Nanobody substitutions against the histidine kinase FilI

A phenylalanine lies between a short run of charged residues and a tryptophan on one loop of FilI, the methanogenesis regulatory histidine kinase of Methanothrix harundinacea. This protein was the target for a series of nanobody designs. All structures and binding effects described here were computed, and none was measured.

Target sequence: RDRLLSASAAASYSLLVNYDIDQIIIDVLQLLGEAVEADRAYIFENQTVDGEVLMSQRYEWTKGEVEPQINNPVLQSLPYHPDSSTFYEIISRGRPYVGLVKDLPESERAYLAPQGIVSILIVPIFVEDRLWGFIGFDDCHRERFWSNGEISVLQVAAGSIGGAFIR

Starting nanobody: DVQLVESGGGLVQPGGSLRLSCAASGFTFSRYAVGWFRQAPGKEREFIGAISTSGGSTYYAVSEKGRFTISRDNSKNTLYLQMNSLRPEDTAVYYCAASYYWTDYYDYDYWGQGTLVTVSS

Backbone model:
């Protein structure tokens, strides 16, 4: 879509100028979230503790009165549970994770449904060929289908975000 | 051995209707989201629509403009595409596909061989 392509281009440029990375990331999340008409956009960062990969939410943008999750302690140092969930397997291979929360495995629904999420799109972020984390988009109102065009543009945007973290 | 086998293709006149079927075997069909794609001669493969694992939600590409209906019967391991008001530009090979998760609907895990639909007077 022309609006999403424009938003992605603006996001990439903003990430290159390197002023305040934290504020730039929040501005990028707003720009992309509005362009795809999401209710939340967020970034999780991975950390490895005793050989286990954990994810923690670091940034969030919310639309209007949608309840923020940035201060939700359940979303800090959260394990991927690879023995009961394929989420890590999918995104570590560079594939987007897309779905209706009601159709996802129980282990994944346990984290997503309490946040009021109906539809979710996750795009992995790689830094130097390592899964650094991911950017996510929630629709809290609709059983929404994320188009291939939207996903492809957001994959490019995720690459730009990963590039900004290298510096 | 995973198989998706499309059937029901053929020659139809403009304005006509056609129902395609996709029979699945070799995997747990009810655990997969499934969809329909088509590829016209000389063009890239085009997404038509998809239906969730339970059949409770359906999604259609804007290009079909309400002429196509996707359904599934998990008890028969079968996916359907009802096509109405067919036009010559609907001439294509139609493929069914299955995706293990809602992670990337254009990168489906299993694909059928296709069935040809020709819309011509």
């Amino acid at each position: 879509r022309d609006r999403l392509l424009s938003a992605s281009a603006a996001a990439s440029y903003s990430l290159l100028v390197n002023y305040d990375i934290d504020q730039i990331i929040i501005d990028v999340l707003q720009l992309l979230g509005e362009a795809v008409e999401a209710d939340r956009a967020y970034i999780f960062e991975n950390q490895t503790v005793d050989g286990e990969v954990l994810m923690s939410q670091r940034y969030e943008w919310t639309k209007g009165e949608v309840e923020p999750q940035i201060n939700n302690p359940v979303l800090q140092s959260l394990p991927y549970h690879p023995d009961s969930s394929t989420f890590y397997e999918i995104i570590s291979r560079g594939r987007p994770y897309v779905g209706l929360v009601k159709d996802l495995p129980e282990s994944e629904r346990a984290y997503l449904a309490p946040q009021g999420i109906v539809s979710i799109l996750i795009v992995p972020i790689f830094v130097e060929d390592r899964l650094w984390g991911f950017i996510g988009f929630d629709d809290c109102h609709r059983e929404r289908f994320w188009s291939n065009g939207e996903i492809s543009v957001l994959q490019v945007a995720a690459g730009s975000i990963g590039g900004a973290f290298i510096r | 051995d995973v198989q998706l086998v499309e059937s029901g293709g053929g020659l139809v006149q403009p304005g006509g209707s056609l129902r395609l079927s996709c029979a699945a075997s070799g995997f747990t069909f009810s655990r997969y989201a499934v969809g329909w794609f088509r590829q016209a001669p000389g063009k890239e493969r085009e997404f038509i629509g998809a239906i969730s694992t339970s059949g409770g939600s359906t999604y259609y590409a804007v290009s079909e403009k309400g002429r196509f209906t996707i359904s599934r019967d998990n008890s028969k391991n079968t996916l359907y595409l009802q096509m109405n008001s067919l036009r010559p530009e609907d001439t294509a090979v139609y493929y069914c596909a299955a995706s293990y998760y809602w992670t990337d609907y254009y990168d489906y895990d299993y694909w059928g061989q296709g069935t040809l639909v020709t819309v011509s007077s």

Residues were numbered sequentially along each chain, without an antibody numbering scheme. The starting nanobody, the first running best, could not be placed reliably on the target.

Design 1 carried S57R in CDR2, where the serine had no assignable contacts. It ranked as poorly as the start. The long, positive side chain produced no dependable binding mode and was dropped.

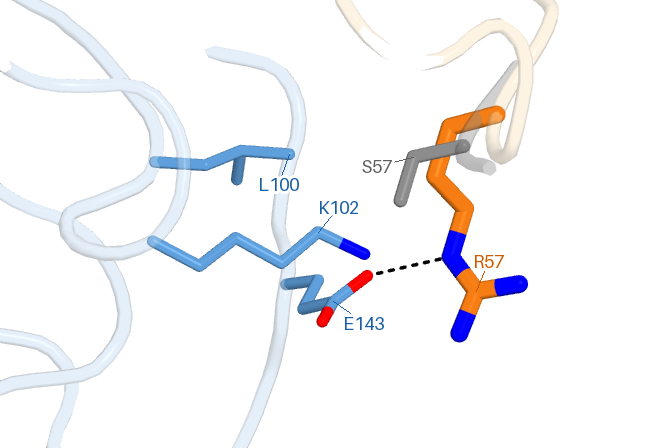
Binder substitution S57R, with the old side chain in gray, the new one in orange, and target Leu100, Lys102 and Glu143 in blue. These views use one predicted model apiece and draw its polar contacts as dashes; only those that persist from model to model count as bonds in the text.

Design 2, S57K/Y106T, put lysine at the same position and shortened a CDR3 tyrosine, neither old residue having a known partner. The ranking hardly moved. The placement remained too uncertain to interpret, and the start stayed the running best.

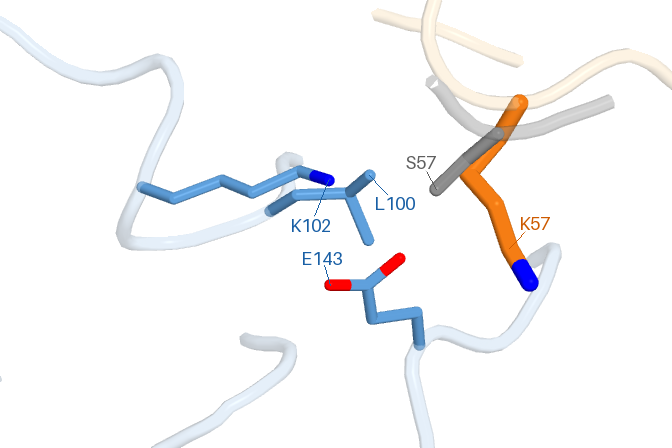
Binder substitution S57K beside target Leu100, Lys102 and Glu143.

Design 3 replaced the same unplaced serine and tyrosine through S57R/Y106S. There was no predicted gain. A positive residue at 57 with a small polar one at 106 again left the orientation unresolved, and neither was kept.

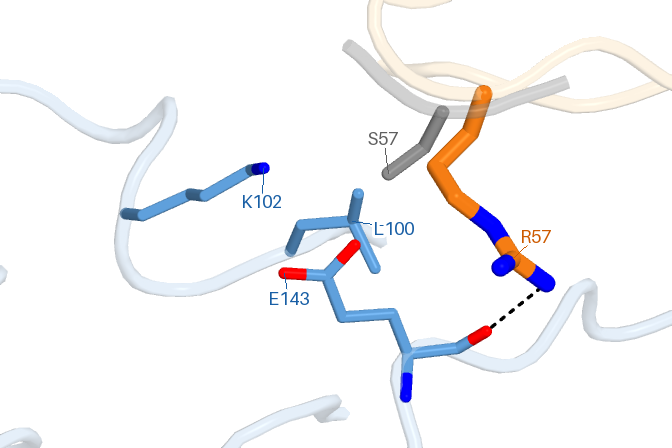
Binder substitution S57R in design 3, with target Leu100, Lys102 and Glu143.

Design 4, S57Y/Y100R, added an aromatic ring to CDR2 and removed one from CDR3, at positions with no established contacts. The modelled interface improved greatly, and this became the running best. In the now defined complex, binder Tyr57 lay against target Arg142, Glu143 and Arg144, while binder Arg100 had no persistent partner. A ring can rest on the aliphatic stems of charged side chains, which may have helped, but the gain could not be assigned to either substitution alone.

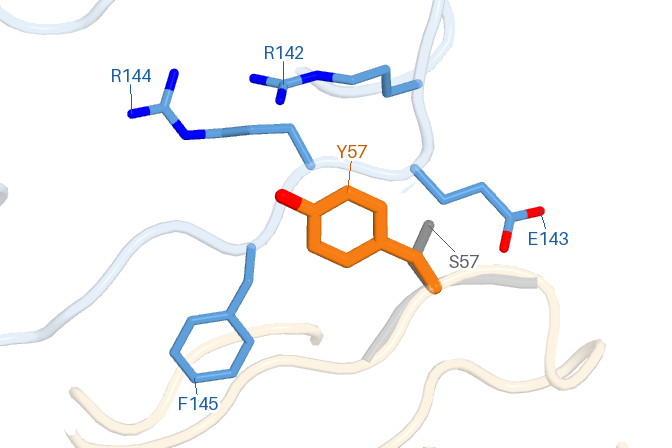
S57Y, with the old binder laid onto the new pose, near target Arg142, Glu143, Arg144 and Phe145.

Design 5, Y57T, removed the ring that lay along target Arg142 to Arg144. It ranked level with the running best and was not adopted. Binder Thr57 touched target Glu143 and hydrogen-bonded to it. Binder Ser54 switched its hydrogen bond from Glu143 to target Lys102, binder Thr53 lost its bond to that lysine, and binder Trp102 lost one to the target Arg144 backbone. The rearranged polar contacts apparently made up for the ring.

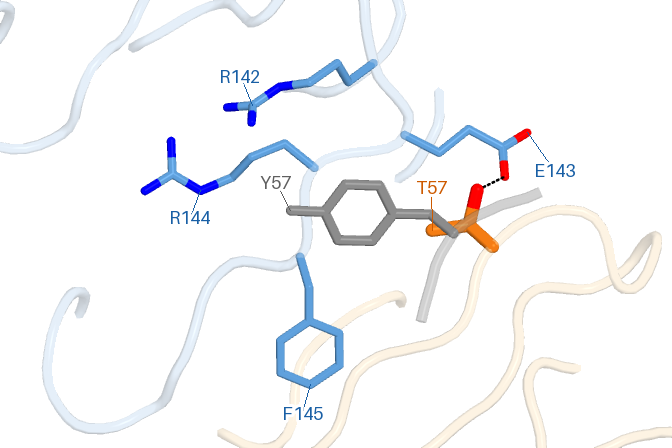
Binder substitution Y57T against target Arg142, Glu143, Arg144 and Phe145.

Design 6, Y57S/S99T/Y108F, took the same ring off the charged loop and altered two CDR3 residues that made no lasting target contact. The predicted loss was large, and the design was discarded. The nanobody could no longer be positioned with confidence. Added branching at 99 or the missing hydroxyl at 108 might have disturbed the shape of CDR3, though the three effects were not separated.

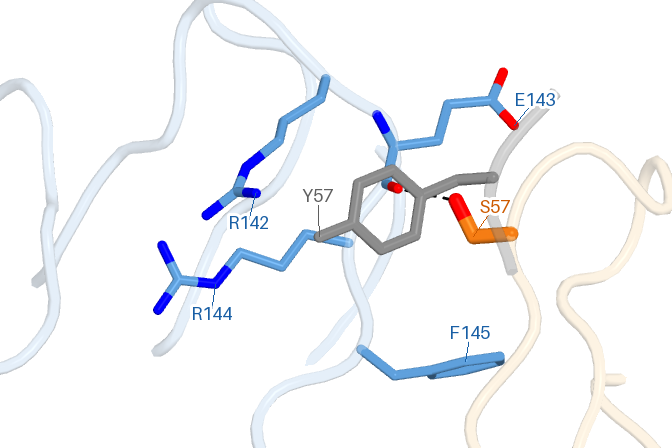
Binder substitution Y57S in design 6, with target Arg142, Glu143, Arg144 and Phe145.

Design 7 was Y57S/V62D/R100Y. Of the old binder residues, only Tyr57 had steadily touched the target. The combination was computed to be neutral, leaving the running best in place. Binder Ser57 met target Glu143 and hydrogen-bonded to its backbone, and the other hydrogen bonds shifted as in design 5. Because two substitutions were reversions, this design was simply the start plus V62D, so that framework change alone roughly matched the gain of design 4. Neither Asp62 nor Tyr100 of the binder held a target contact, and the contacts did not explain the effect.

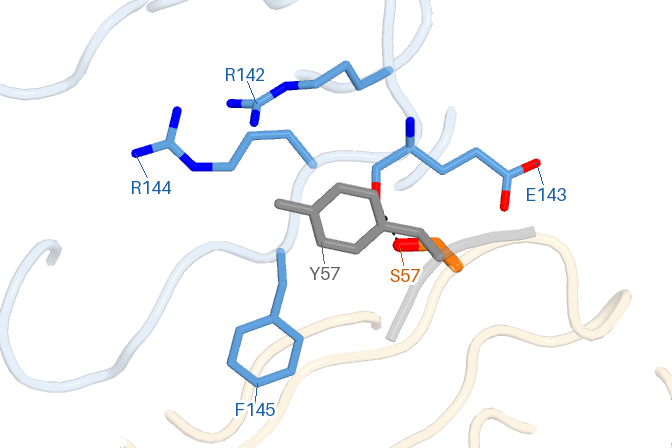
Binder substitution Y57S in design 7, with target Arg142, Glu143, Arg144 and Phe145.

Design 8, A33H/V62D, changed a CDR1 alanine and the framework valine, both without a stable target partner. It ranked higher and became the running best. Binder His33 grazed target Leu100 and Asp103, while Asp62 still made no steady contact. Binder Tyr106 gained a hydrogen bond to the target Val98 backbone. In CDR2, Ser52 lost its bond to target Glu143, and Thr53 lost those to target Lys102 and Asp103. The nanobody may have settled in a way that suited CDR3, but either substitution could have been responsible.

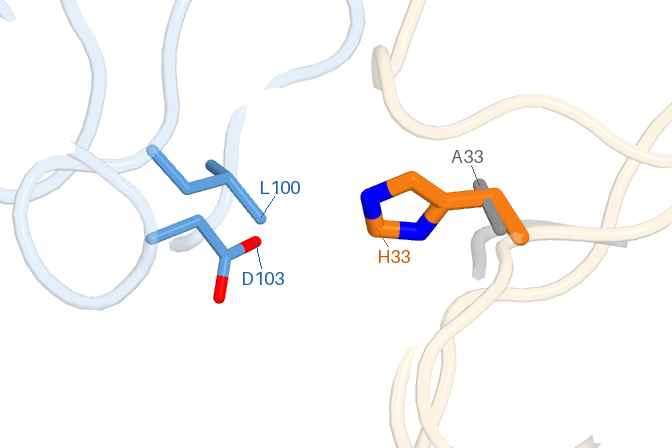
Binder substitution A33H near target Leu100 and Asp103.

Design 9, R31D/V34M, reversed a charge and lengthened a hydrophobic side chain in CDR1, where neither old residue engaged the target. The modelled interface was about as good as before, and the pair was not retained. The new residues also lacked steady contacts. Elsewhere, binder Thr53 regained its hydrogen bond to target Lys102 and binder Tyr59 reached target Ser147, while binder Tyr105 lost a hydrogen bond to target Gln155. These shifts may have cancelled out.

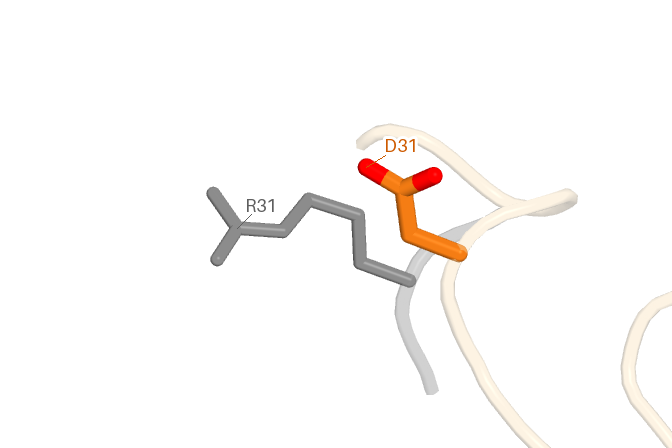
Binder substitution R31D, with no target residue close enough to be drawn.

Design 10 carried D104N. The CDR3 aspartate had rested against target Phe145, Ser147 and Asn148 and hydrogen-bonded to the Asn148 backbone. Neither a gain nor a loss was predicted, so the aspartate stayed. Asparagine preserved all those contacts, suggesting that shape and hydrogen bonding mattered more here than charge. Binder Tyr59 picked up target Ser147, and binder Tyr106 lost touch with target Arg95.

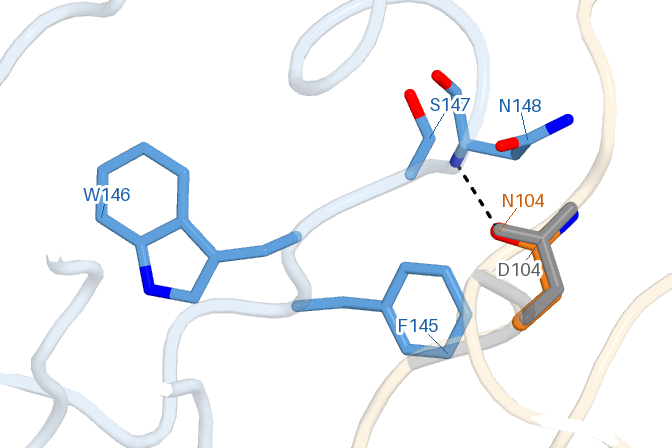
Binder substitution D104N beside target Phe145, Trp146, Ser147 and Asn148.

Design 11 was T53D/R100K. Binder Thr53 had only brushed target Lys102, and binder Arg100 had no regular partner. The pair was computed to be slightly favorable and became the running best. Asp53 formed a salt bridge with Lys102 but also sat near the target's negative Asp103 and Glu143. Binder Lys100 lightly touched Asp103, and binder Tyr59 met target Ser147. Repulsion may have offset part of the salt bridge's benefit, although neither substitution was tested alone.

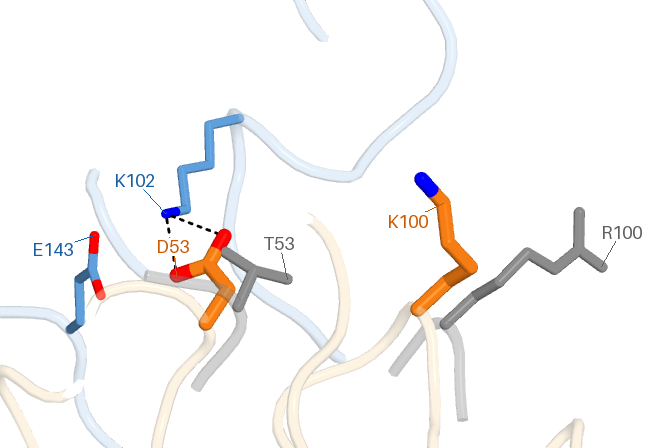
Binder substitutions T53D/R100K, with target Lys102 and Glu143.

Design 12, W102Y/Y106R, altered two CDR3 aromatics. Trp102 had covered target Leu100, Glu143 and Phe145 and hydrogen-bonded to the Glu143 backbone. Tyr106 had leaned on target Val98 and bonded to the Pro96 and Val98 backbones. The design ranked about the same and was set aside. Binder Tyr102 kept the packing and added target Arg144, but lacked the hydrogen bond. Binder Arg106 retained the Val98 bond while bringing positive charge near target Arg95. New packing of binder His33 on target Asp103, and of binder Ala50 on target Phe145, possibly compensated.

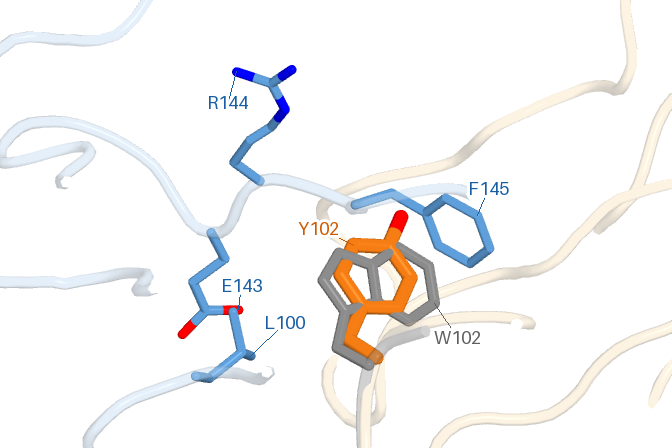
Binder substitution W102Y among target Leu100, Glu143, Arg144 and Phe145.

Design 13, Y57N, replaced the ring that now rested on target Arg142 and Glu143. The prediction was essentially unchanged, and tyrosine was retained. Binder Asn57 hydrogen-bonded to Glu143, and binder Tyr101 came against target Asp103 and Leu104. As with threonine, a polar contact seemed able to stand in for ring packing.

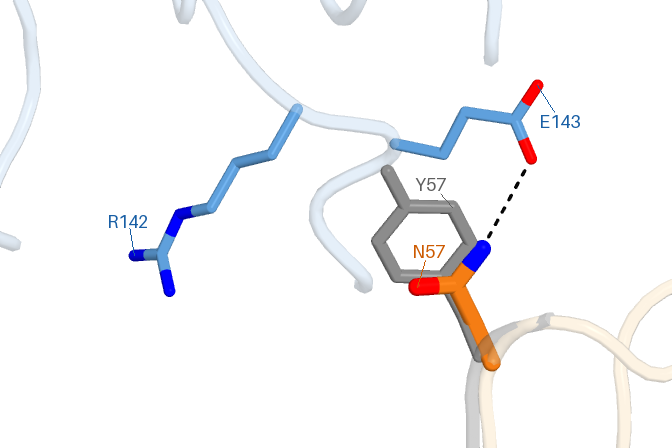
Binder substitution Y57N next to target Arg142 and Glu143.

Design 14, V34M/Y57S/D107E, removed that ring from target Arg142 and Glu143 and lengthened two binder residues with no sustained contacts. It ranked alongside the running best without replacing it. Binder Ser57 hydrogen-bonded to Glu143 and binder Ala50 reached target Phe145, while Met34 and Glu107 found no steady partner. This tolerance of serine suggested that Y57S alone did not account for the predicted loss in design 6.

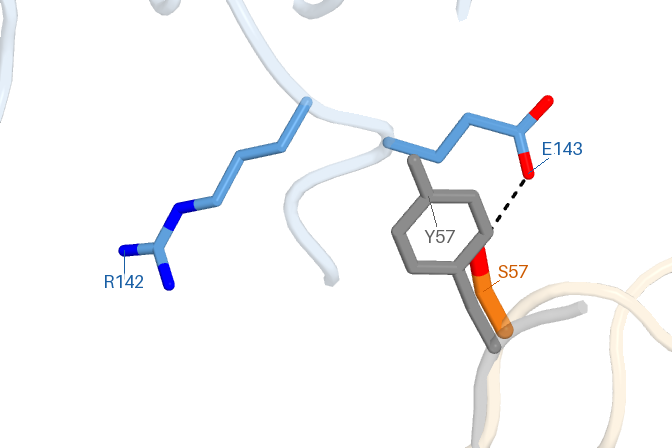
Binder substitution Y57S in design 14, with target Arg142 and Glu143.

Design 11 was the best overall. It differed from the start by A33H/T53D/S57Y/V62D/Y100K, ranked far higher, and had a confidently predicted interface.

Final sequence: DVQLVESGGGLVQPGGSLRLSCAASGFTFSRYHVGWFRQAPGKEREFIGAISDSGGYTYYADSEKGRFTISRDNSKNTLYLQMNSLRPEDTAVYYCAASKYWTDYYDYDYWGQGTLVTVSS

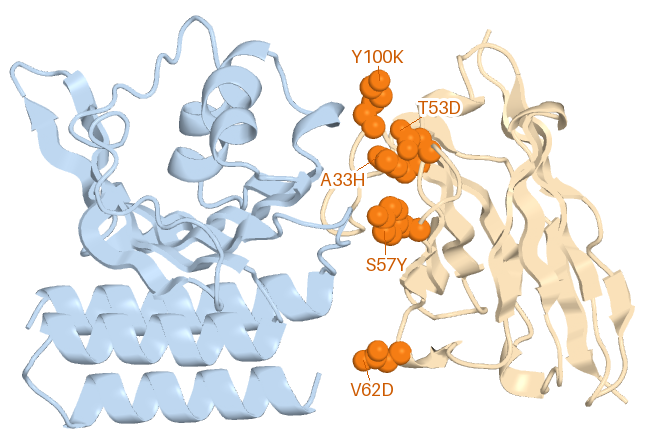
The whole final complex, with the target in pale blue, the binder in pale orange, and side chains differing from the start as orange spheres.

The predictions favored a binder that surrounded target Phe145, here with Phe47, Tyr59, Trp102 and Asp104, and fastened CDR3 to the target backbone. Binder Trp102, Thr103 and Asp104 bonded to the main chain of target Glu143, Trp146 and Asn148 respectively, and binder Tyr106 to that of Pro96 and Val98. Binder Tyr105 lay on target Pro96, Asn148 and Ile151. An aromatic residue suited binder position 102, aspartate or asparagine suited 104, and arginine was tolerated at 106 alongside Tyr102. Positions 47, 59, 103 and 105 were never varied.

Facing the target's charged residues, the predictions accepted tyrosine or a small hydrogen-bonding side chain at binder position 57. They favored histidine at 33, which in the final model hydrogen-bonded to target Asp103, and slightly favored aspartate at 53 opposite target Lys102, each only as part of a pair. Aspartate at 62 was favorable without a steady contact. Arginine or lysine at 57 did nothing for the starting nanobody, and the combination that the predictions clearly argued against was Y57S/S99T/Y108F.